The target was mini-ribonuclease 3 from a Eubacteriaceae bacterium.

Target sequence: MEADIIFNSSAVKADMLNPAQLAYIGDAVYEIYIRNYLLSLGICKSSKLQQEAQLLVKAQTQSKALKIITPLLSEDENKIVLRGRNNKHKNKPQNATVEEYNNATGLEALIGYLYLSKQAEKIDEIINEILINLGKDKI

Starting minibinder: SSDDDIEELLKEFADFTNEAKSKIEAKFDKRLEGAPPEVAEELKKLVRELFDKMQEKWAEILKARRAS

Modelled complex:
Amino acid sequence: MEADIIFNSSAVKADMLNPAQLAYIGDAVYEIYIRNYLLSLGICKSSKLQQEAQLLVKAQTQSKALKIITPLLSEDENKIVLRGRNNKHKNKPQNATVEEYNNATGLEALIGYLYLSKQAEKIDEIINEILINLGKDKI
Amino acid sequence: SSDDDIEELLKEFADFTNEAKSKIEAKFDKRLEGAPPEVAEELKKLVRELFDKMQEKWAEILKARRAS
Repeated sequence: MEADIIFNSSAVKADMLNPAQLAYIGDAVYEIYIRNYLLSLGICKSSKLQQEAQLLVKAQTQSKALKIITPLLSEDENKIVLRGRNNKHKNKPQNATVEEYNNATGLEALIGYLYLSKQAEKIDEIINEILINLGKDKI
Repeated sequence: SSDDDIEELLKEFADFTNEAKSKIEAKFDKRLEGAPPEVAEELKKLVRELFDKMQEKWAEILKARRAS
């Protein structure tokens, strides 16, 4: 995915934000990447698209995704993840453990950090690795 | 007809995009608590622009497929 002019217009820098604020933008960016992927598969029904998106963006799946991409992270990137995982927790989603929720927040904080730091290539690398490993054939 | 099919696809993609946008916007108060107001407003603008750009991209792709 190419860098967008929107990245250049923002006055907000990643170092101005706490992990929850990074995770807010990271949640949106992750949703964008996942939904672009699903649309690229040729799925046309909103109900089916929403079903597939929910499976990929729920906290349990984001926790698995974090584990998949951890070997790709630099020391500095892993520090961002740890800060997101250690953020003061709020109401977690139903059916997710505290650990899964913390891992999901860590992933989102990393994505938000990379987005605001204009590191689109790293986001592409991370997302592609996630999708390859989650999309593997079960048959 | 194919025109009706494209309009239905555009509607399906808009519904899909708006569902995600609404979900993210619903988290605003909790996740942006404590941010300076100008930072919070910039983050909300960024999110709106991301989803608007996604919808524009796919609308253009669908219209290009119809034109070809």

Nothing was tested at the bench: all structures and effects on binding were computed.

## Mutant 1

The starting binder was the first template, the design to beat. It received glutamine in place of Lys27, methionine in place of Phe28, aspartate in place of Arg31 and lysine in place of Glu49. In its first helix, Lys27 had formed a salt bridge with target Asp27, and Arg31 with target Asp27 and Glu108; the other two contributed little contact.

What these replacements did to predicted binding was weaken it. The bridges vanished, and an aspartate near that acidic patch may have added repulsion.

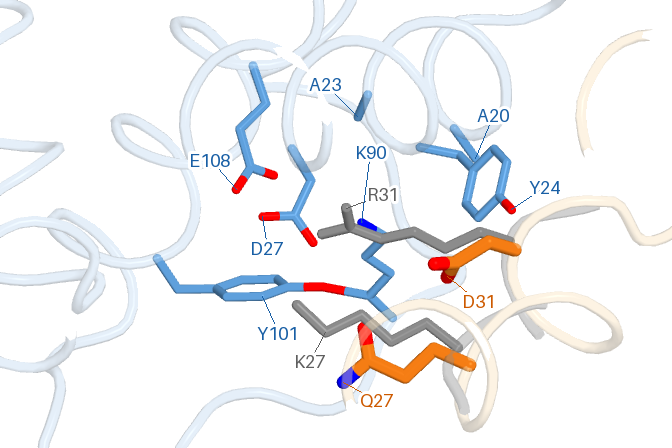
Aspartate for Arg31 and glutamine for Lys27 near target Asp27 and Glu108, with old side chains gray, new ones orange and target residues blue. The close-ups each come from a single predicted structure, whose polar contacts are dashed; the discussion ignores those that don't recur across predictions.

## Mutant 2

Isoleucine went in place of Phe51, which had rested against target Ile32 from the binder's second helix. For this mutant, predicted binding strength shrank sharply. Ile51 hardly reached target Ile32, suggesting that the shorter, branched side chain could not fill the ring's space.

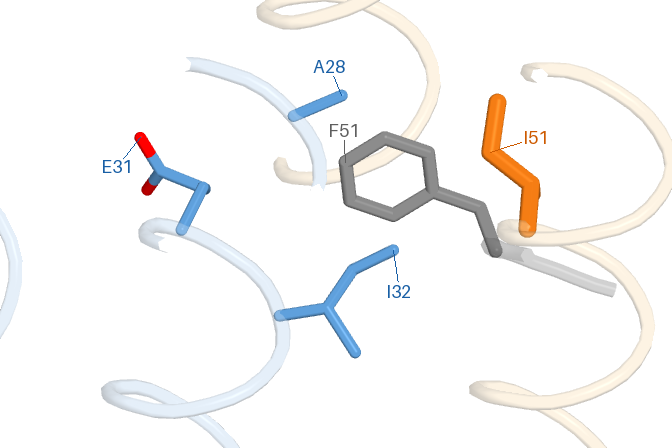
Isoleucine for Phe51 beside target Ala28, Glu31 and Ile32.

## Mutant 3

This mutant had arginine in place of Glu19, aspartate in place of Glu33, serine in place of Glu49 and methionine in place of Phe51. Glu19 had bridged to target Arg35 and Phe51 had touched target Ile32; the others lacked steady contacts.

Once these were adopted, the modelled binder held the target far more loosely. Met51 still met target Ile32, but Arg19 lost the bridge. Both charge reversal and removal of the ring were plausible causes.

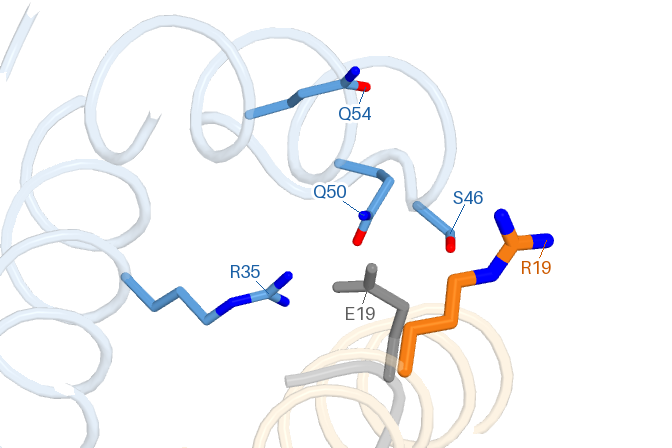
Arginine for Glu19 near target Arg35 and Gln50.

## Mutant 4

Glutamate went in place of Lys53, which had only brushed target Asp4. When it was introduced, the predicted complex was about as tight as before. Glu53 leaned on target Ile6 and hydrogen bonds appeared elsewhere, without evident benefit. The template stayed.

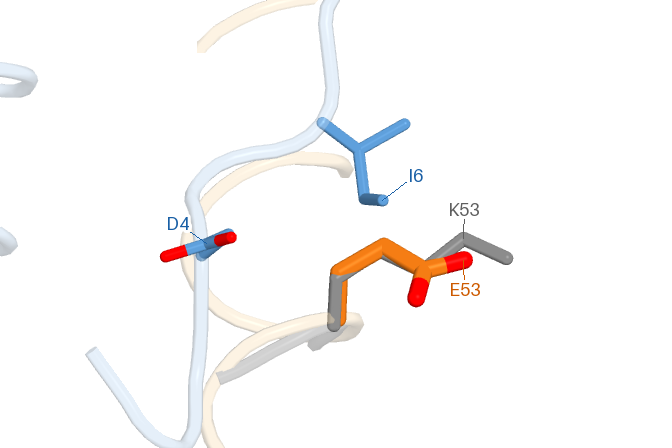
Glutamate for Lys53 near target Asp4 and Ile6.

## Mutant 5

Isoleucine went in place of Glu49, a second-helix residue with no steady partner. Per the model, binding moved neither up nor down appreciably. Ile49 found no partner either, so its hydrophobic surface probably had nothing to pack against.

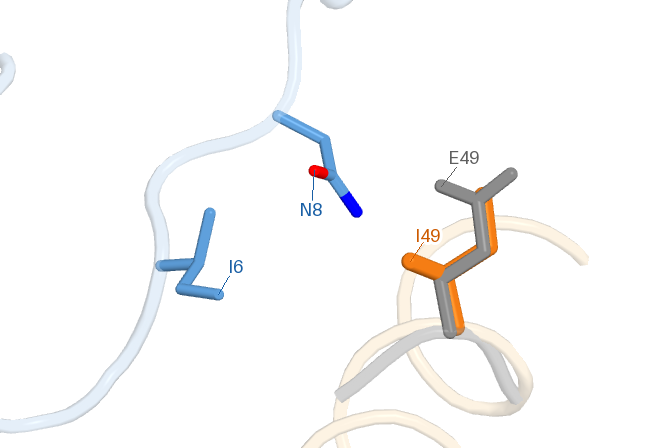
Isoleucine for Glu49 near target Ile6 and Asn8.

## Mutant 6

The binder received glutamate in place of Asp15, aspartate in place of Glu19, valine in place of Ala35 and tyrosine in place of Lys44. Only Glu19 had made firm contacts, with target Arg35 and Gln50.

The set greatly weakened predicted binding. Asp19 kept the charge but lost both partners, perhaps for lack of reach. Binder Lys23 also lost its bridge to target Glu31, so the disturbance extended beyond the replaced residues.

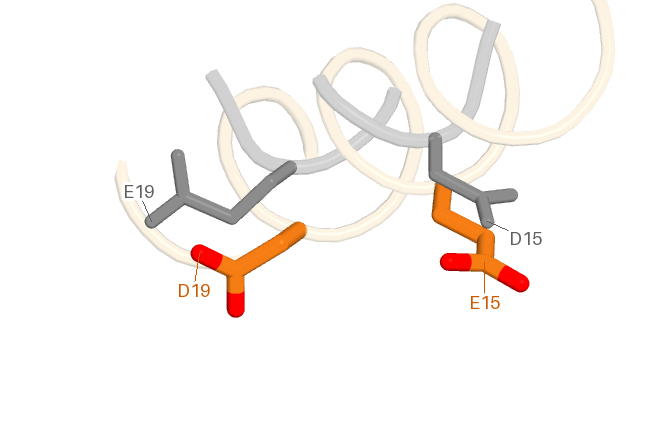
Aspartate for Glu19 and glutamate for Asp15, with the old binder laid onto the new pose and no target residue close enough to draw.

## Mutant 7

The second helix took glutamate in place of Leu46, tryptophan in place of Val47, glutamine in place of Leu50 and valine in place of Trp58. On the target, Leu46 had touched Ser10; Val47, Tyr24 and Ala28; Leu50, Ile32 and Tyr115; and Trp58, Asn36, Leu39 and Ser40.

What this did to predicted binding was weaken it severely. No reliable bound arrangement emerged, so new contacts could not be read. Changing size or polarity at so many packing positions likely spoiled the fit.

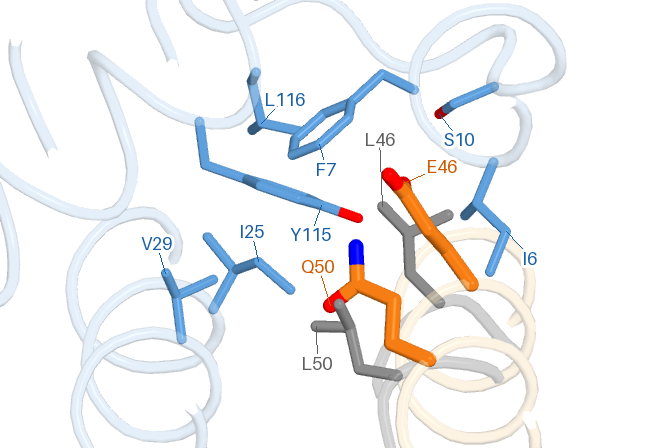
Glutamate for Leu46 and glutamine for Leu50, laid onto the earlier pose near target Ser10, Val29 and Tyr115.

## Mutant 8

Tyrosine alone went in place of Leu50, which had nestled against target Ile32 and Tyr115. For this mutant, computed binding strength shrank steeply. Tyr50 kept those neighbors and added target Ile6 and Val29, but binder Glu19 and Met54 lost their contacts with target Arg35. The larger, more polar side chain may have pushed the helices out of position.

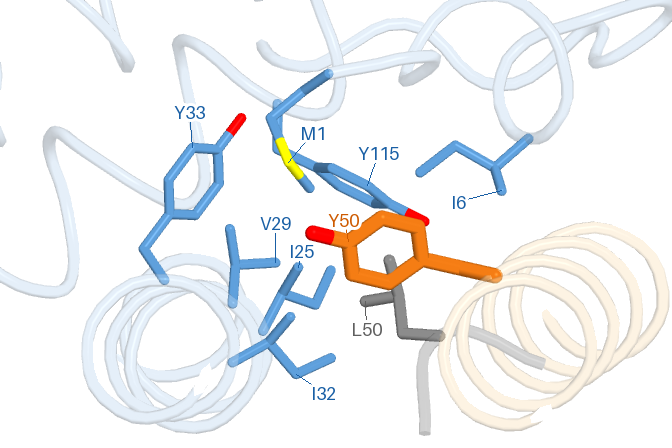
Tyrosine for Leu50 among target Ile6, Val29, Ile32 and Tyr115.

## Mutant 9

This binder carried tryptophan in place of Phe13, asparagine in place of Glu19, leucine in place of Gly34 and tryptophan in place of Val47. On the target, Phe13 had touched Leu39 and Leu49; Glu19, Arg35 and Gln50; Gly34, Gln21 faintly; and Val47, Tyr24 and Ala28.

With these adopted, the binder was expected to bind much more loosely. Asn19 hydrogen-bonded to the old partners, but Trp13 lost its contacts, Trp47 kept only target Ala28, and binder Phe51 left target Ile32. The tryptophans were possibly too bulky.

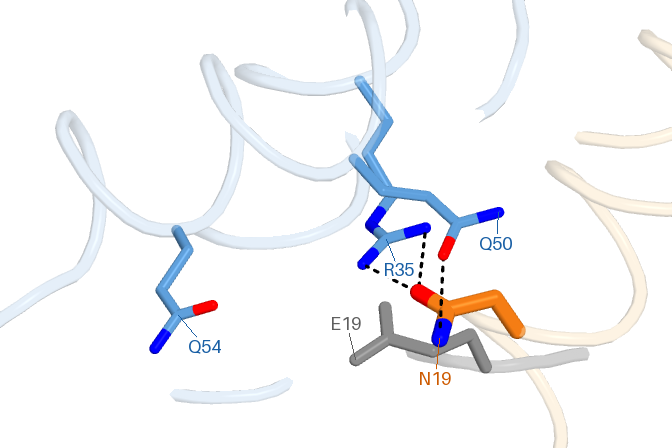
Asparagine for Glu19 beside target Arg35 and Gln50.

## Mutant 10

The replacements were leucine in place of Phe13, lysine in place of Arg31, serine in place of Glu42 and serine in place of Glu49. Phe13 had covered target Leu39 and Leu49, Arg31 had bridged to the acidic patch, Glu42 had touched target Val12, and Glu49 had no steady partner.

When they were introduced, the predicted complex was essentially no different in strength. Leu13 retained target Leu39, and Lys31 touched target Tyr24 without salt bridges. Those bridges seemed dispensable here, although a new hydrogen bond from binder Glu12 to target Ser46 may have compensated. The template stayed.

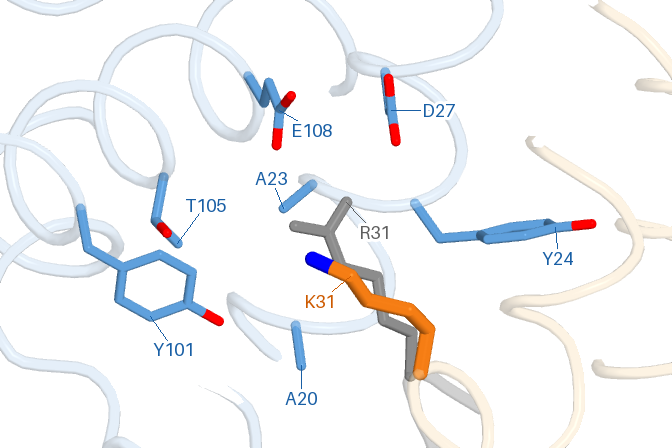
Lysine for Arg31 near target Tyr24, Asp27 and Glu108.

## Mutant 11

Leucine went in place of Met54, which had lain against target Ile32 and Arg35. Per the model, binding moved upward, and this mutant became the template. Leu54 touched target Ile5, Ile32 and Asn36, while binder Leu50 gained target Ile6. The more compact, less flexible leucine probably suited this largely hydrophobic patch.

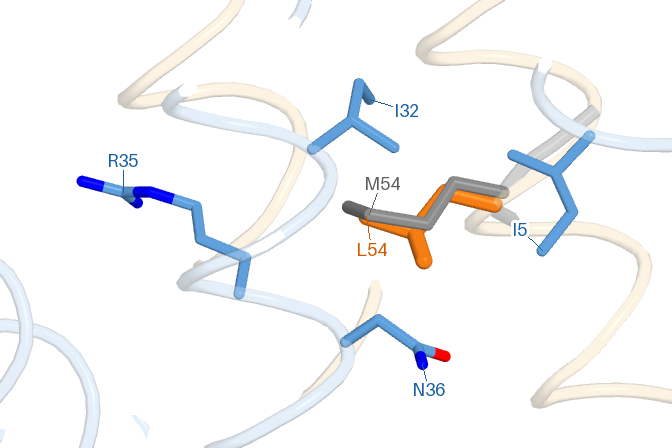
Leucine for Met54 among target Ile5, Ile32, Arg35 and Asn36.

## Mutant 12

On the Leu54 template, arginine went in place of Lys23, which had sat near the like-charged target Arg35. The replacement left predicted binding roughly unchanged and was not kept. Arg23 bridged to target Glu31 but remained near target Arg35, so attraction and repulsion may have balanced.

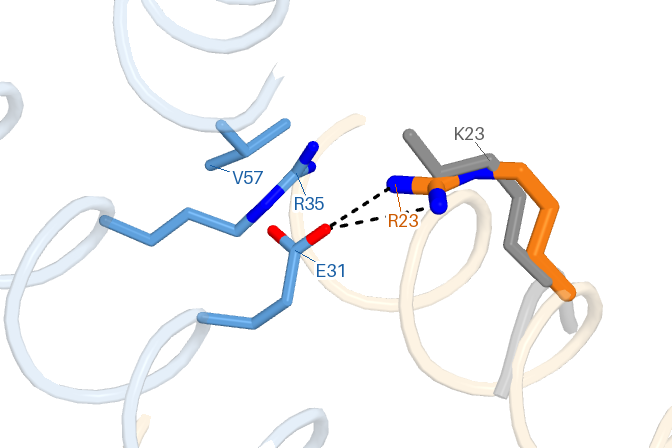
Arginine for Lys23 near target Glu31 and Arg35.

## Mutant 13

Histidine went in place of Asp15, which had grazed target Ser46. What it did to computed binding was leave it much as it was. His15 made fuller contact with that serine, apparently too peripheral a gain to matter, and was not kept.

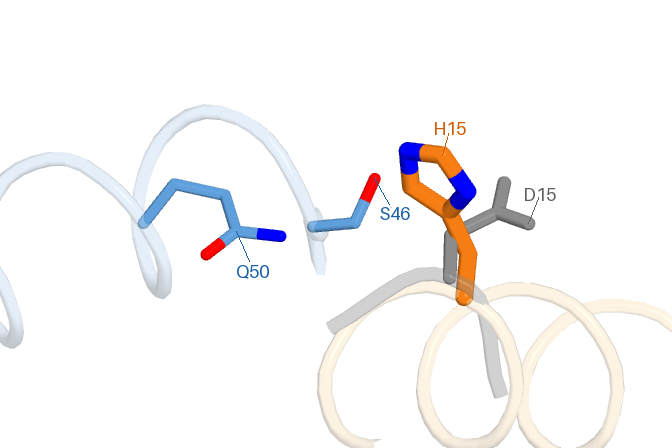
Histidine for Asp15 near target Ser46 and Gln50.

## Mutant 14

The binder took tryptophan in place of Phe16, histidine in place of Lys27, glutamine in place of Lys30 and lysine in place of Glu42. Phe16 had sat among target Arg35, Leu39, Leu49, Gln50 and Ala53. Lys27 had bridged to target Asp27, Lys30 had touched target Asn91, and Glu42 target Ser10 and Val12.

For this mutant, predicted binding strength shrank drastically. Trp16 lay against target Glu31, Ile32 and Arg35 instead, while His27 and Gln30 had no steady partners. The larger ring may not have fitted the pocket, though its effect was not isolated.

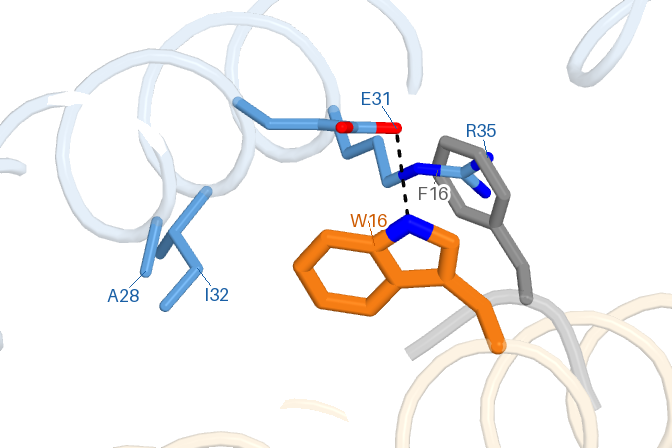
Tryptophan for Phe16 near target Glu31, Ile32 and Arg35, with the old binder laid onto the new pose.

## Mutant 15

This mutant had leucine in place of Phe13, tryptophan in place of Ile24, glutamine in place of Leu46 and histidine in place of Lys53. On the target, Phe13 had touched Leu39, Cys44 and Leu49; Ile24, Tyr24, Asp27 and Ala28; Leu46, Ser10; and Lys53, Ile5.

Once these were adopted, the modelled binder bound about as before. Trp24 kept the same neighbors, and Gln46 hydrogen-bonded to the target's Phe7–Ser10 loop and Tyr115. Lost packing, including some at binder position 13, and the cost of stripping water from polar groups may have offset this. The template stayed.

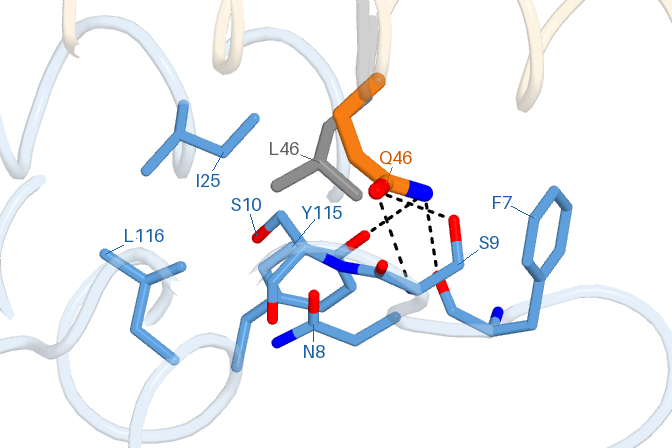
Glutamine for Leu46 beside target Phe7, Ser9, Ser10 and Tyr115.

## Mutant 16

The first helix received glutamine in place of Glu19, glycine in place of Ala20, alanine in place of Phe28 and glutamate in place of Lys30. Glu19 had bridged to target Arg35, which Ala20 also touched. Phe28 had met target Tyr24, and Lys30 target Asn91.

When these were introduced, the predicted complex was tighter, and this mutant became the template. Glu30 hydrogen-bonded to target Asn91 and the backbone of Lys90, while Ala28 still touched target Tyr24. Gln19 and Gly20 only skimmed target Arg35, so the Glu19 bridge was evidently not essential. The new loop contacts may have helped, but no replacement was tested alone.

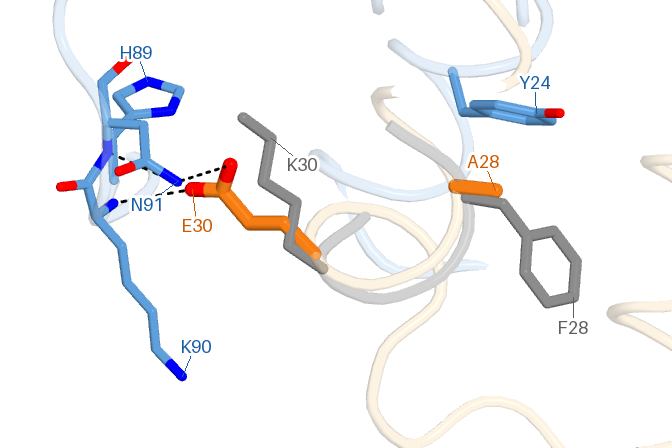
Glutamate for Lys30 and alanine for Phe28 near target Tyr24, Lys90 and Asn91.

## Mutant 17

The new template received serine in place of Glu12, valine in place of Lys23, aspartate in place of Glu25 and leucine in place of Phe51. On the target, Glu12 had touched Lys45 and hydrogen-bonded to the Ser46 backbone, Lys23 had bridged to Glu31, Glu25 had brushed Tyr24, and Phe51 had met Ile32.

Per the model, binding moved far downward. The hydrogen bond and bridge disappeared, and binder Phe16 lost some packing. Leu51 still touched target Ile32, yet every mutant that replaced Phe51 fared much worse, suggesting that the ring mattered.

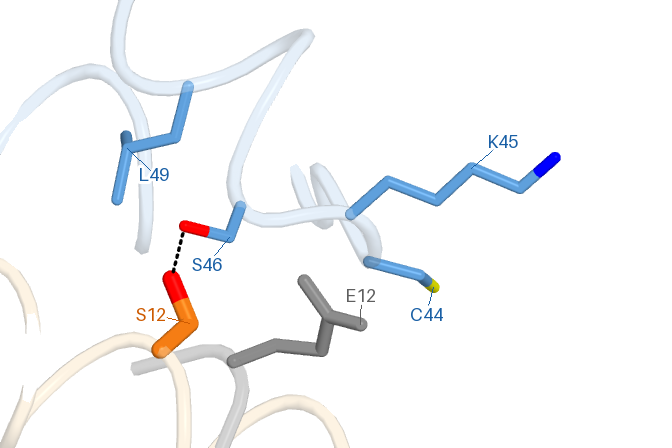
Serine for Glu12 near target Lys45 and Ser46.

## What the predictions favored

Mutant 16 was the best design, predicted to bind far better than the start, with a confidently modelled interface. It carried Gln19, Gly20, Ala28, Glu30 and Leu54.

Final sequence: SSDDDIEELLKEFADFTNQGKSKIEAKADERLEGAPPEVAEELKKLVRELFDKLQEKWAEILKARRAS

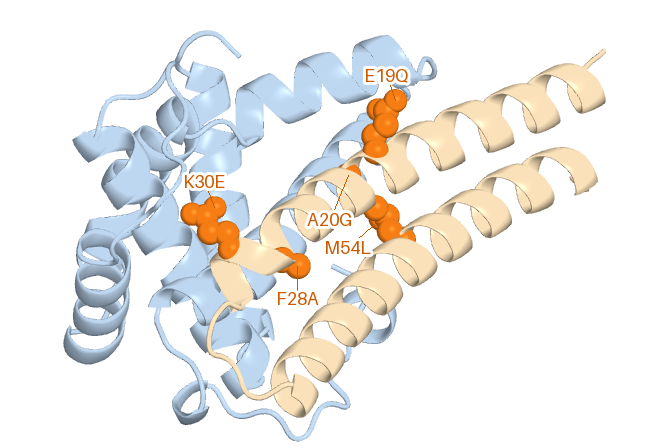
The final complex, with the target pale blue, the binder pale orange and side chains differing from the start as orange spheres.

The predictions favored closely fitted hydrophobic side chains: binder Leu50, Phe51 and Leu54 around target Ile32, the choices best supported by single replacements. Phe16 in the pocket by target Arg35 and Leu49, Val47 by target Tyr24 and Ala28, and Trp58 by target Asn36 and Leu39 also carried the interface, but were replaced only in groups.

Among polar residues, the best design had binder Glu12 at target Ser46, Lys23 at target Glu31, Lys27 and Arg31 at the target's acidic patch, and Glu30 at the target's Lys90–Asn91 loop. Binder positions 15, 49 and 53 tolerated change without predicted gain.

The predictions argued against tyrosine at binder position 50 and against losing the ring at 51. Less certainly, they disfavored tryptophan at 13, 16 or 47, aspartate at 31, and arginine or aspartate at 19. Extra contacts alone did not ensure tighter predicted binding.